# Nanobody design against a Mameliella Tol system protein

The target was a periplasmic component of the Tol biopolymer transport system from Mameliella, and the sequence used may represent one domain of it.

Target sequence: MTVSPDGSEIALIARGEVFVMSTRTGATRRVTSTPTLERYVSWSPDGRSLAYASERNGTWDIVEARLTRDADTGLSGAVPVEERILVGTAEDEFSPVYAPDGGRIAYFRNRTELRVRHRGRNFGDRPARKRVQFLL

Starting nanobody (VHH, 119 residues): QVQLAETGGGLVQPGGARTLSCAASESNIKIIVWGWYRQAPGKPRELVAEIFLGGLTVYGDSLKGRFTISRDNAANTVNLQMNNLAPEDTALYYCNANILGRNQLYDYWGQGTQVTVSS

The predicted pose of the binder on its target:
């Protein structure tokens, strides 16, 4: 499980599904409701989105859940949240991590290839340099 | 420094029941997750149960619904009700707490309490 950037929420995997919980109240929301597994949840830097690996399309793909309304401030409430596929190839993708600016996402393809993709555009992915570091 | 204290261990007959309890030494802490883990001799430590601040629970695969975790947030305590105990449940049972700091989780462990199911 992982704490949101401001400490207000926690994302966790339970029973193969993604949940978000308020650290203030314990209010908990189920983000995913697929018959398949989700793994490797990560927060966007602004705390408004989650990225995770999902098996929903027969291979492991990178999916993003995000708040859709600017007025909403957390994913744990009864507010609109929409999913989209960020990386959906015929190969397996794992372990998504946002860049510090939130404009890019890094992930592994087939357990061994580190890849970087622009988060909101249909650019092809590209091989990362050996030592890609988004934080520190 | 947060300390966790387990109670309720001991000898029990097969088919018997036990309640384990754990208390945190500090009252001004936010425990996000309470957990119970166990370790039998020569085996890796395994998850028994977790309970989140909002009441979400997760159980280890091997328990067959015999165990129930609950928490009291006002008292900063967690309980594990164990029913229909069998010799394979013999282990050292550890209390675990994940405590929220500013925006990080800190992991604390108790010393463990022995549960022994006689044959």
């Amino acid at each position: 499980m992982t704490v949101s950037p401001d400490g207000s929420e926690i994302a966790l995997i339970a029973r193969g599904e993604v949940f978000v919980m308020s650290t203030r109240t314990g209010a908990t929301r189920r983000v995913t409701s697929t018959p398949t597994l989700e793994r490797y949840v990560s927060w966007s830097p602004d705390g408004r989105s989650l990225a995770y690996a999902s098996e929903r399309n027969g291979t492991w793909d990178i999916v993003e859940a995000r708040l859709t309304r600017d007025a909403d401030t957390g994913l744990s409430g009864a507010v609109p949240v929409e999913e989209r596929i960020l990386v959906g190839t015929a190969e397996d993708e794992f372990s998504p991590v946002y860049a510090p600016d939130g404009g890019r996402i890094a992930y592994f393809r087939n357990r061994t290839e580190l890849r970087v993709r622009h988060r909101g555009r249909n650019f092809g992915d590209r091989p990362a340099r050996k030592r890609v570091q988004f934080l520190l | 420094q947060v300390q966790l204290a387990e109670t309720g261990g001991g000898l029990v007959q097969p088919g018997g029941a036990r309640t384990l309890s754990c208390a945190a030494s500090e009252s001004n802490i936010k425990i996000i997750v309470w957990g119970w883990y166990r370790q039998a001799p020569g085996k890796p430590r395994e998850l028994v149960a977790e309970i989140f601040l909002g009441g979400l629970t997760v159980y280890g695969d091997s328990l067959k619904g015999r165990f129930t975790i609950s928490r009291d947030n006002a008292a900063n305590t967690v309980n594990l009700q164990m029913n229909n105990l069998a010799p394979e449940d013999t282990a050292l049972y550890y209390c675990n707490a994940n405590i929220l700091g500013r925006n990080q989780l800190y992991d604390y462990w108790g010393q463990g309490t022995q549960v022994t199911v006689s044959s």

Numbering is sequential along each chain and follows no antibody scheme. The site combined target strand residues, including the nonpolar I10, L12, A14, F19 and M21, with loop residues such as M1, V3, P5 to G7, R15 and T23 to T25. All structures and binding outcomes here came from computation, and none was measured.

In the starting model, the nanobody's CDR1 met target M1, I10 and T23. CDR2 covered target L12, R15, F19, M21 and G26, while CDR3 reached target M1, V3, P5, I10 and T23. Each new design changed the nanobody and was compared with the working design, the best one up to that point.

## The CDR loops around the target strands

The first design combined I32V in CDR1 with N103R in CDR3 and was predicted to bind more tightly. The smaller valine stayed against target I10 but no longer reached T23. Arginine traded the asparagine's hydrogen bond to the target P5 backbone for contact with D6, whose negative charge may suit it. Neither change could be credited alone, and both entered the working design.

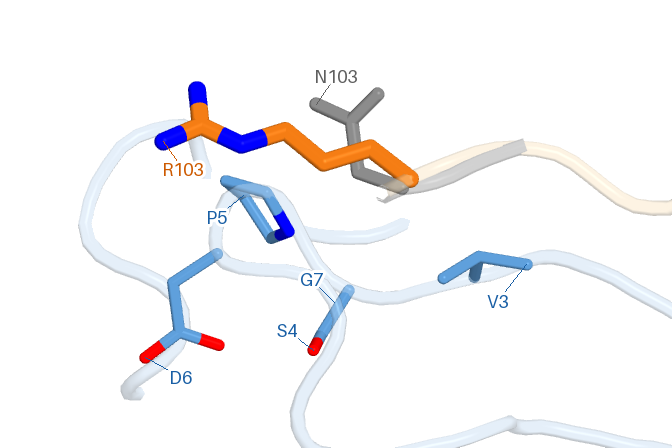
N103R beside target V3 and P5 to G7, with the old side chain in gray, the new one in orange and target residues in blue. Throughout, dashed lines are the polar contacts of just the one model drawn; the text counts only contacts that most of the models share.

L53N with Y59R, both in CDR2, was predicted to be strongly deleterious. Binder L53 had rested against target M21, T23 and G26, whereas binder Y59 had no lasting contact. The variant could not be placed reliably on the target, plausibly because a polar amide is a poor substitute for leucine beside methionine.

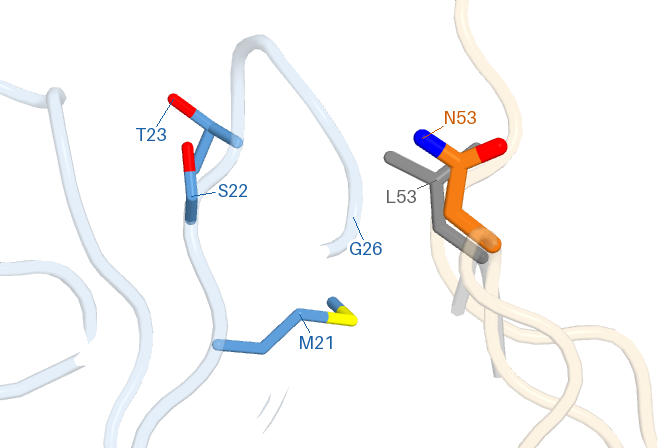
L53N with target M21, S22, T23 and G26.

The aromatic swaps F52Y and Y59F were predicted to be neutral and were not kept. Tyrosine at binder position 52 met target L12 and M21 just as phenylalanine had, and position 59 still made no stable contact. The site appeared to tolerate an added hydroxyl when the ring was preserved.

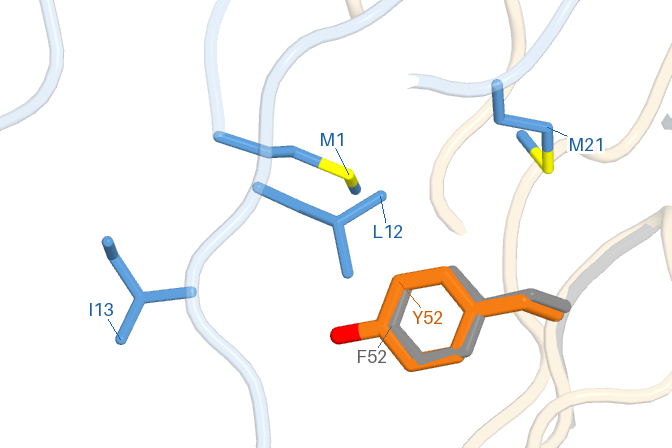
F52Y among target M1, L12, I13 and M21.

A design carrying K30W and F52L was predicted to bind far more weakly. Binder K30 had hydrogen-bonded to the target T23 backbone, and binder F52 had covered target L12 and M21. No dependable pose emerged, so the cause could have been the lost lysine, the lost aromatic ring or both.

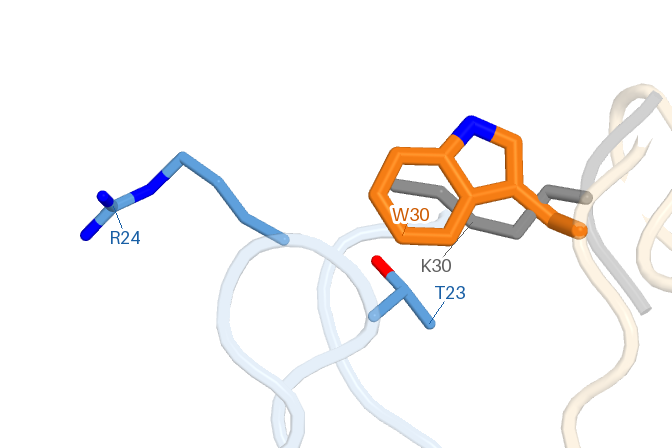
K30W next to target T23 and R24.

V32S together with L53E was predicted to be highly deleterious. Valine had touched target I10, and leucine target M21, T23 and G26. The model found no convincing placement for the variant. A hydroxyl and a carboxylate are costly to remove from water, and this largely nonpolar surface probably offered little in return.

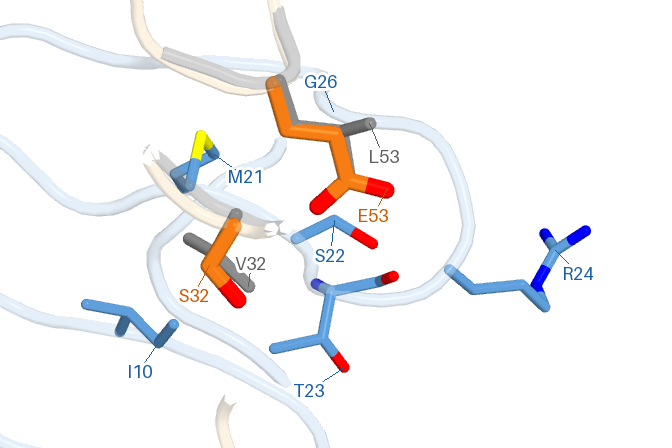
L53E and V32S laid onto the earlier design's pose, near target I10, M21, T23 and G26.

With F52W and G54M, predicted binding was much weaker. Tryptophan kept the contacts with target L12 and M21 and spread to A14, F19 and T28. Methionine met target T25 and G26, where glycine had only grazed M21, G26 and T28. The broader contact did not explain the loss, although the added bulk may have strained CDR2.

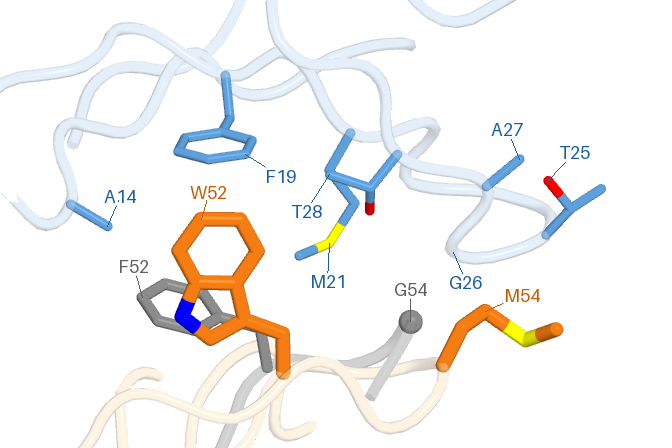
F52W and G54M with target A14, F19, M21 and T25 to T28.

## CDR3 and the edges of the site

Reverting binder position 103 with R103N while adding Q104R was predicted to be neutral. Asparagine gave up target D6 and regained the bond to the P5 backbone, and position 104 only brushed target V3 with either side chain. Perhaps I32V had supplied the earlier gain, or the new arginine compensated for the old one. The working design kept R103 and Q104.

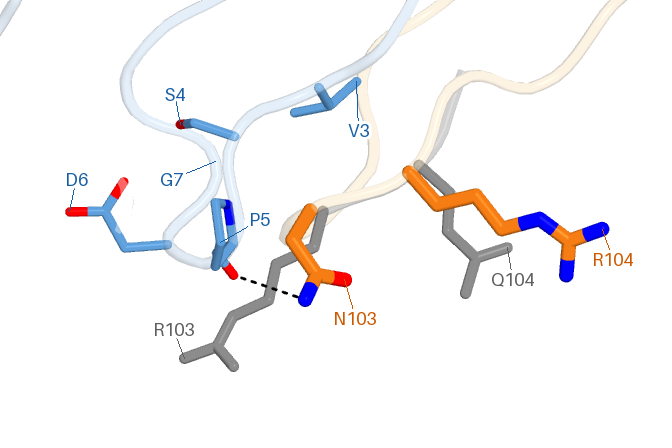
R103N and Q104R along target V3 to G7.

L56M in CDR2 and G101R in CDR3 were together predicted to be beneficial, and both were carried forward. Methionine lay against target F19 as leucine had, and binder position 101 had no persistent contact before or after. The contacts therefore left the gain unexplained. A flexible methionine might fit the ring better, or replacing glycine might steady CDR3.

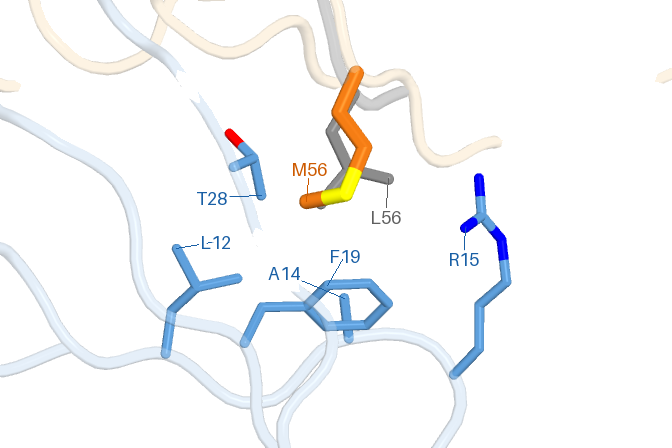
L56M near target L12, A14, R15, F19 and T28.

The CDR3 pair N98K and L100E was predicted to weaken binding sharply. Binder position 98 still touched target M1, but glutamate lost the leucine's hold on target V3 and T23. Contacts shifted elsewhere too: binder V32 moved from target I10 to T23, and binder T57 lost its backbone hydrogen bond to target R15. The new charges seemed to disturb the fit of the other loops as well.

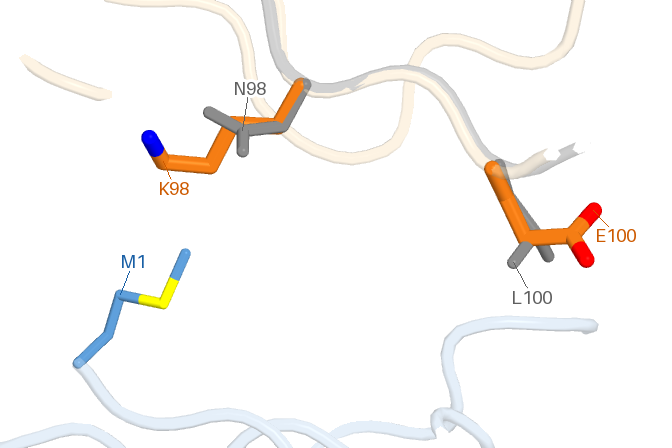
L100E and N98K with target M1, the old binder laid onto the new pose.

## The surface around target M21 and T23

L53V plus L100S gave a design predicted to bind much more weakly. Both leucines had leaned on target T23, with binder L53 also covering target M21 and G26, and binder L100 covering target V3. The variant had no trustworthy pose, and the shorter side chains may have been unable to span this surface.

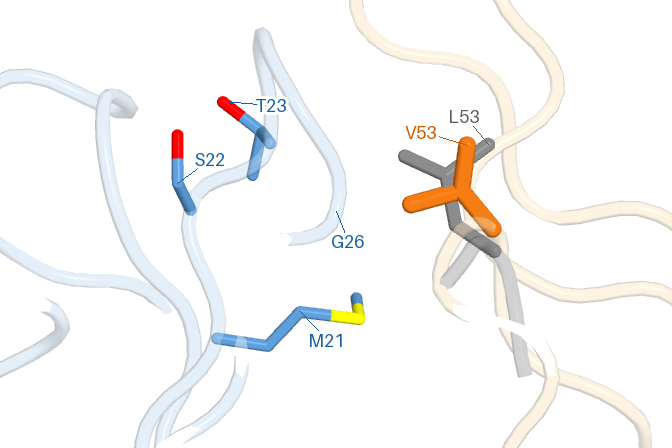
L53V facing target M21 to T23 and G26.

Combining L53T with V58F was predicted to be strongly deleterious. Threonine retained target G26 but lost M21 and T23. Phenylalanine reached target A14, R15 and F19, where valine had only skimmed A14, and binder R103 gained a hydrogen bond to the target D6 backbone. These additions apparently could not replace the leucine's fit, though the new ring may have carried its own cost.

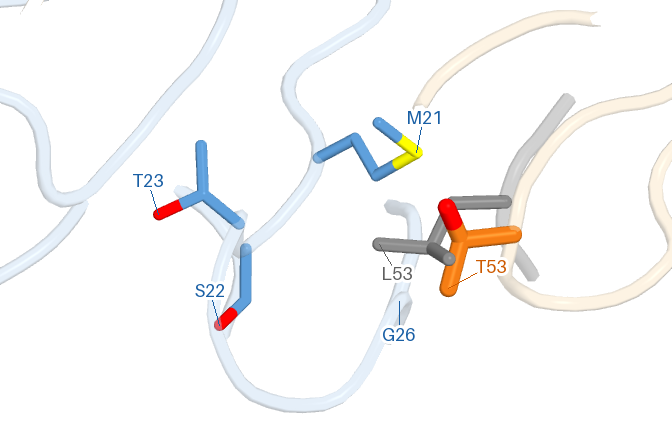
L53T alongside target M21, S22, T23 and G26.

For K30R with L100K, the prediction was far weaker binding. Arginine preserved the bond to the target T23 backbone. The new lysine hydrogen-bonded to target T23 and the G7 backbone but lacked the leucine's contact with V3. Binder V32 also left target I10, and binder L53 left target T23, suggesting that polar bonds were a poor exchange for nonpolar packing here.

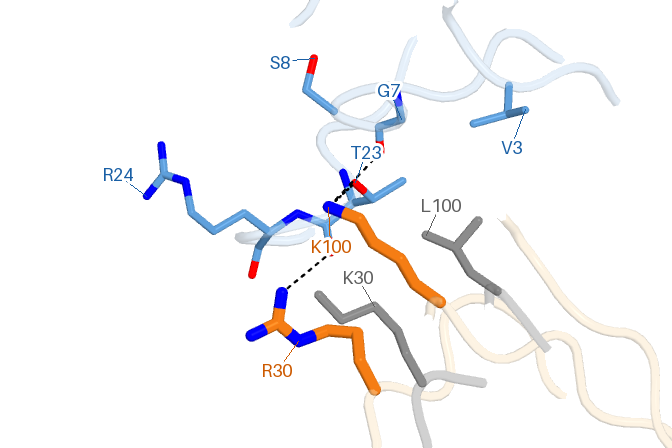
L100K and K30R with target V3, G7, S8, T23 and R24.

## The target's N-terminal segment and neighboring strands

T57Y and L105D were predicted to be severely deleterious as a pair. Binder L105 had sat among target M1, V3 and I10, and binder T57 had bonded to target R15 through its backbone. The complex could not be modelled with confidence. Since tyrosine could in principle keep a backbone bond, a charge in the nonpolar patch was the likelier cause.

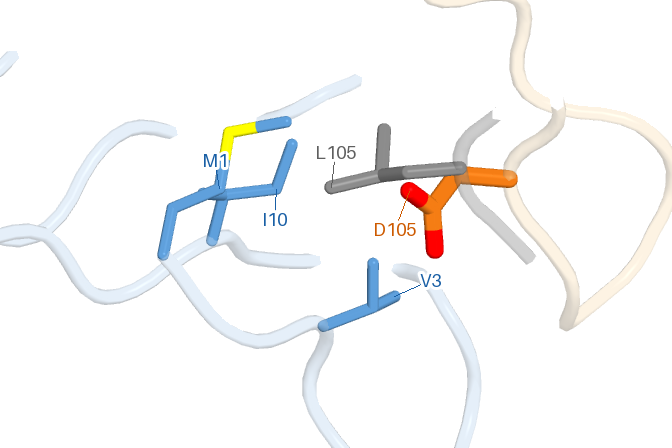
L105D among target M1, V3 and I10.

The design with F52D and L105P was predicted to bind far more weakly. It removed the ring over target L12 and M21 along with the leucine against target M1, V3 and I10, and no reliable pose remained. Aspartate probably suited that surface poorly, and proline may also have distorted CDR3.

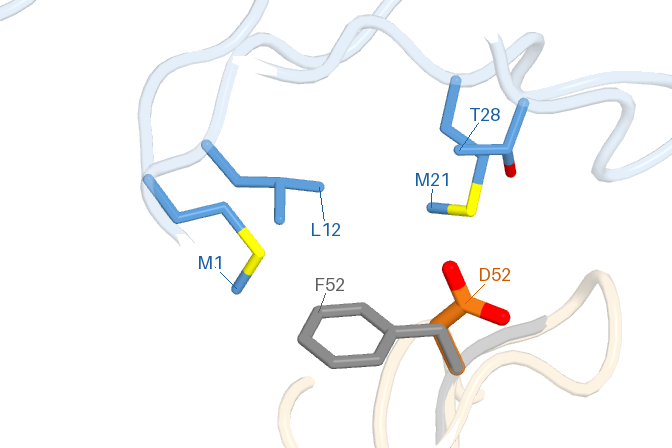
F52D laid onto the earlier design's pose, with target M1, L12, M21 and T28.

Introducing lysines through V33K and R103K was predicted to be beneficial, and both joined the working design. Binder K33 touched target M1 as valine had, and binder F52 now reached that residue too. Binder K103 stayed against target D6 and G7, without the bond to the P5 backbone that arginine had by then formed. Lysine's carbon chain can lie against methionine and its charge can complement aspartate, but neither change was tested alone.

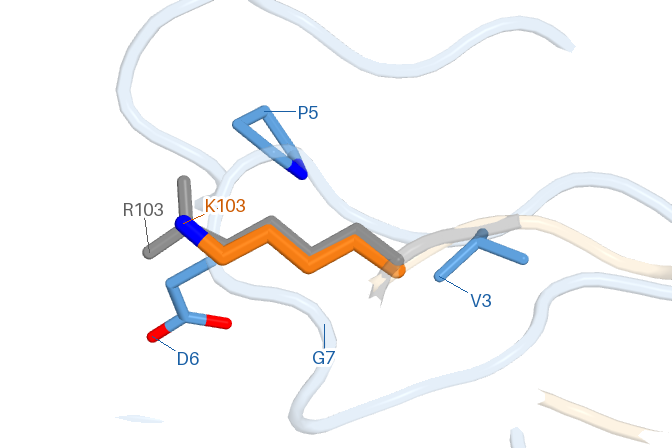
R103K beside target V3, P5, D6 and G7.

G54S with L100M was predicted to be highly deleterious. Serine formed a hydrogen bond to target T28, where glycine had lightly touched M21 and G26. Methionine kept target V3 and T23 and added G7. Nothing in these contacts accounted for the result. CDR2 may need glycine's backbone freedom, or position 100 may need leucine's branched shape.

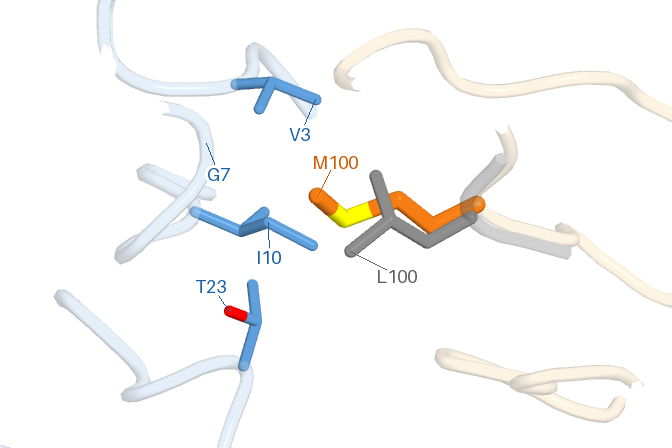
L100M with target V3, G7, I10 and T23.

## CDR2 over target L12, R15 and F19

Predicted binding fell steeply with F52I and M56W. Isoleucine held target M21 but lost the phenylalanine's contacts with M1 and L12. Tryptophan extended from target F19 to L12 and T28, while binder T57 lost its backbone bond to target R15. Moving bulk from position 52 to position 56 may have unseated the loop.

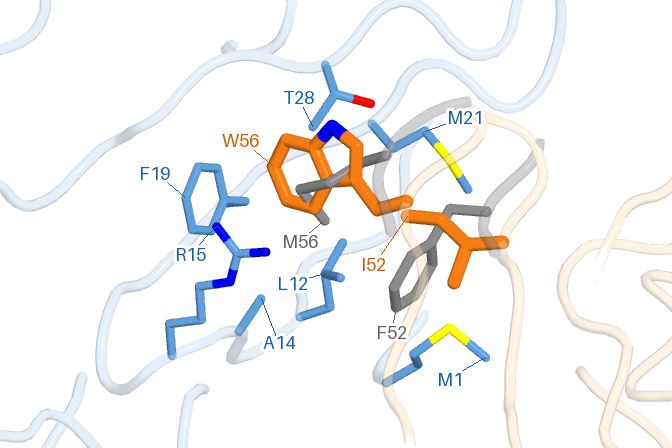
M56W and F52I near target M1, L12, R15, F19, M21 and T28.

Paired instead with V58Y, F52I was predicted to bind more weakly than the working design, though by a smaller margin. Isoleucine retained target L12 and M21 but again lost M1. Tyrosine rested on target R15, which valine had scarcely reached. The shared loss was consistent with a preference for an aromatic ring at position 52, and the gap between the two designs suggested that the accompanying change also mattered.

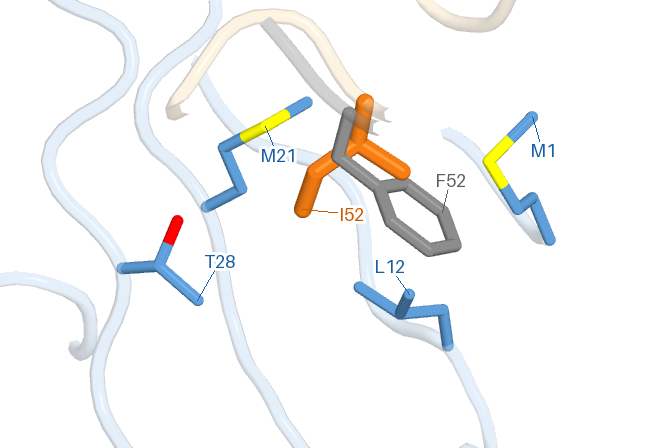
F52I with target M1, L12, M21 and T28.

## The whole interface

The best design was the one made with V33K and R103K. Relative to the start it carried I32V, V33K, L56M, G101R and N103K. It was predicted to bind far more tightly than the starting nanobody, and its interface was modelled with confidence.

Final sequence: QVQLAETGGGLVQPGGARTLSCAASESNIKIVKWGWYRQAPGKPRELVAEIFLGGMTVYGDSLKGRFTISRDNAANTVNLQMNNLAPEDTALYYCNANILRRKQLYDYWGQGTQVTVSS

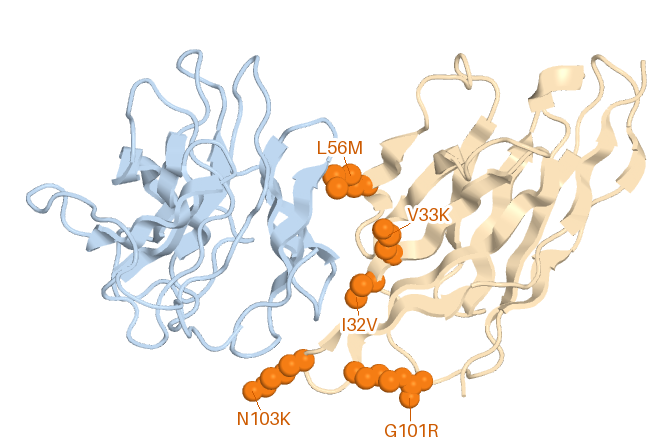
The final complex, with the target in pale blue, the binder in pale orange and side chains that differ from the start as orange spheres.

The predictions favored a nonpolar core that stayed as it began. In CDR2 this meant phenylalanine at binder position 52, over target M1, L12 and M21, with tyrosine tolerated, and leucine at 53, against target M21, T23 and G26. In CDR3 it meant leucine at 100, on target V3 and T23, and leucine at 105, on target M1 and V3. Changes always came in pairs, so each single-position preference is an inference.

Around that core, the favored binder had hydrogen bonds from K30 to the target T23 backbone and from its T57 backbone to target R15. It placed a small nonpolar V32 on target I10 and a flexible M56 on target F19, and it kept glycine at 54. Positive side chains were accommodated at binder positions 33, 101 and 103, the last beside target D6.

The predictions disfavored designs that put charged, small polar or shorter side chains into the core, or that replaced binder G54. Designs with tryptophan at 52 or 56, or an aromatic ring at 58, also fared poorly despite their added contacts. For this target, the models favored preserving the shape of the nonpolar core and making modest changes around it.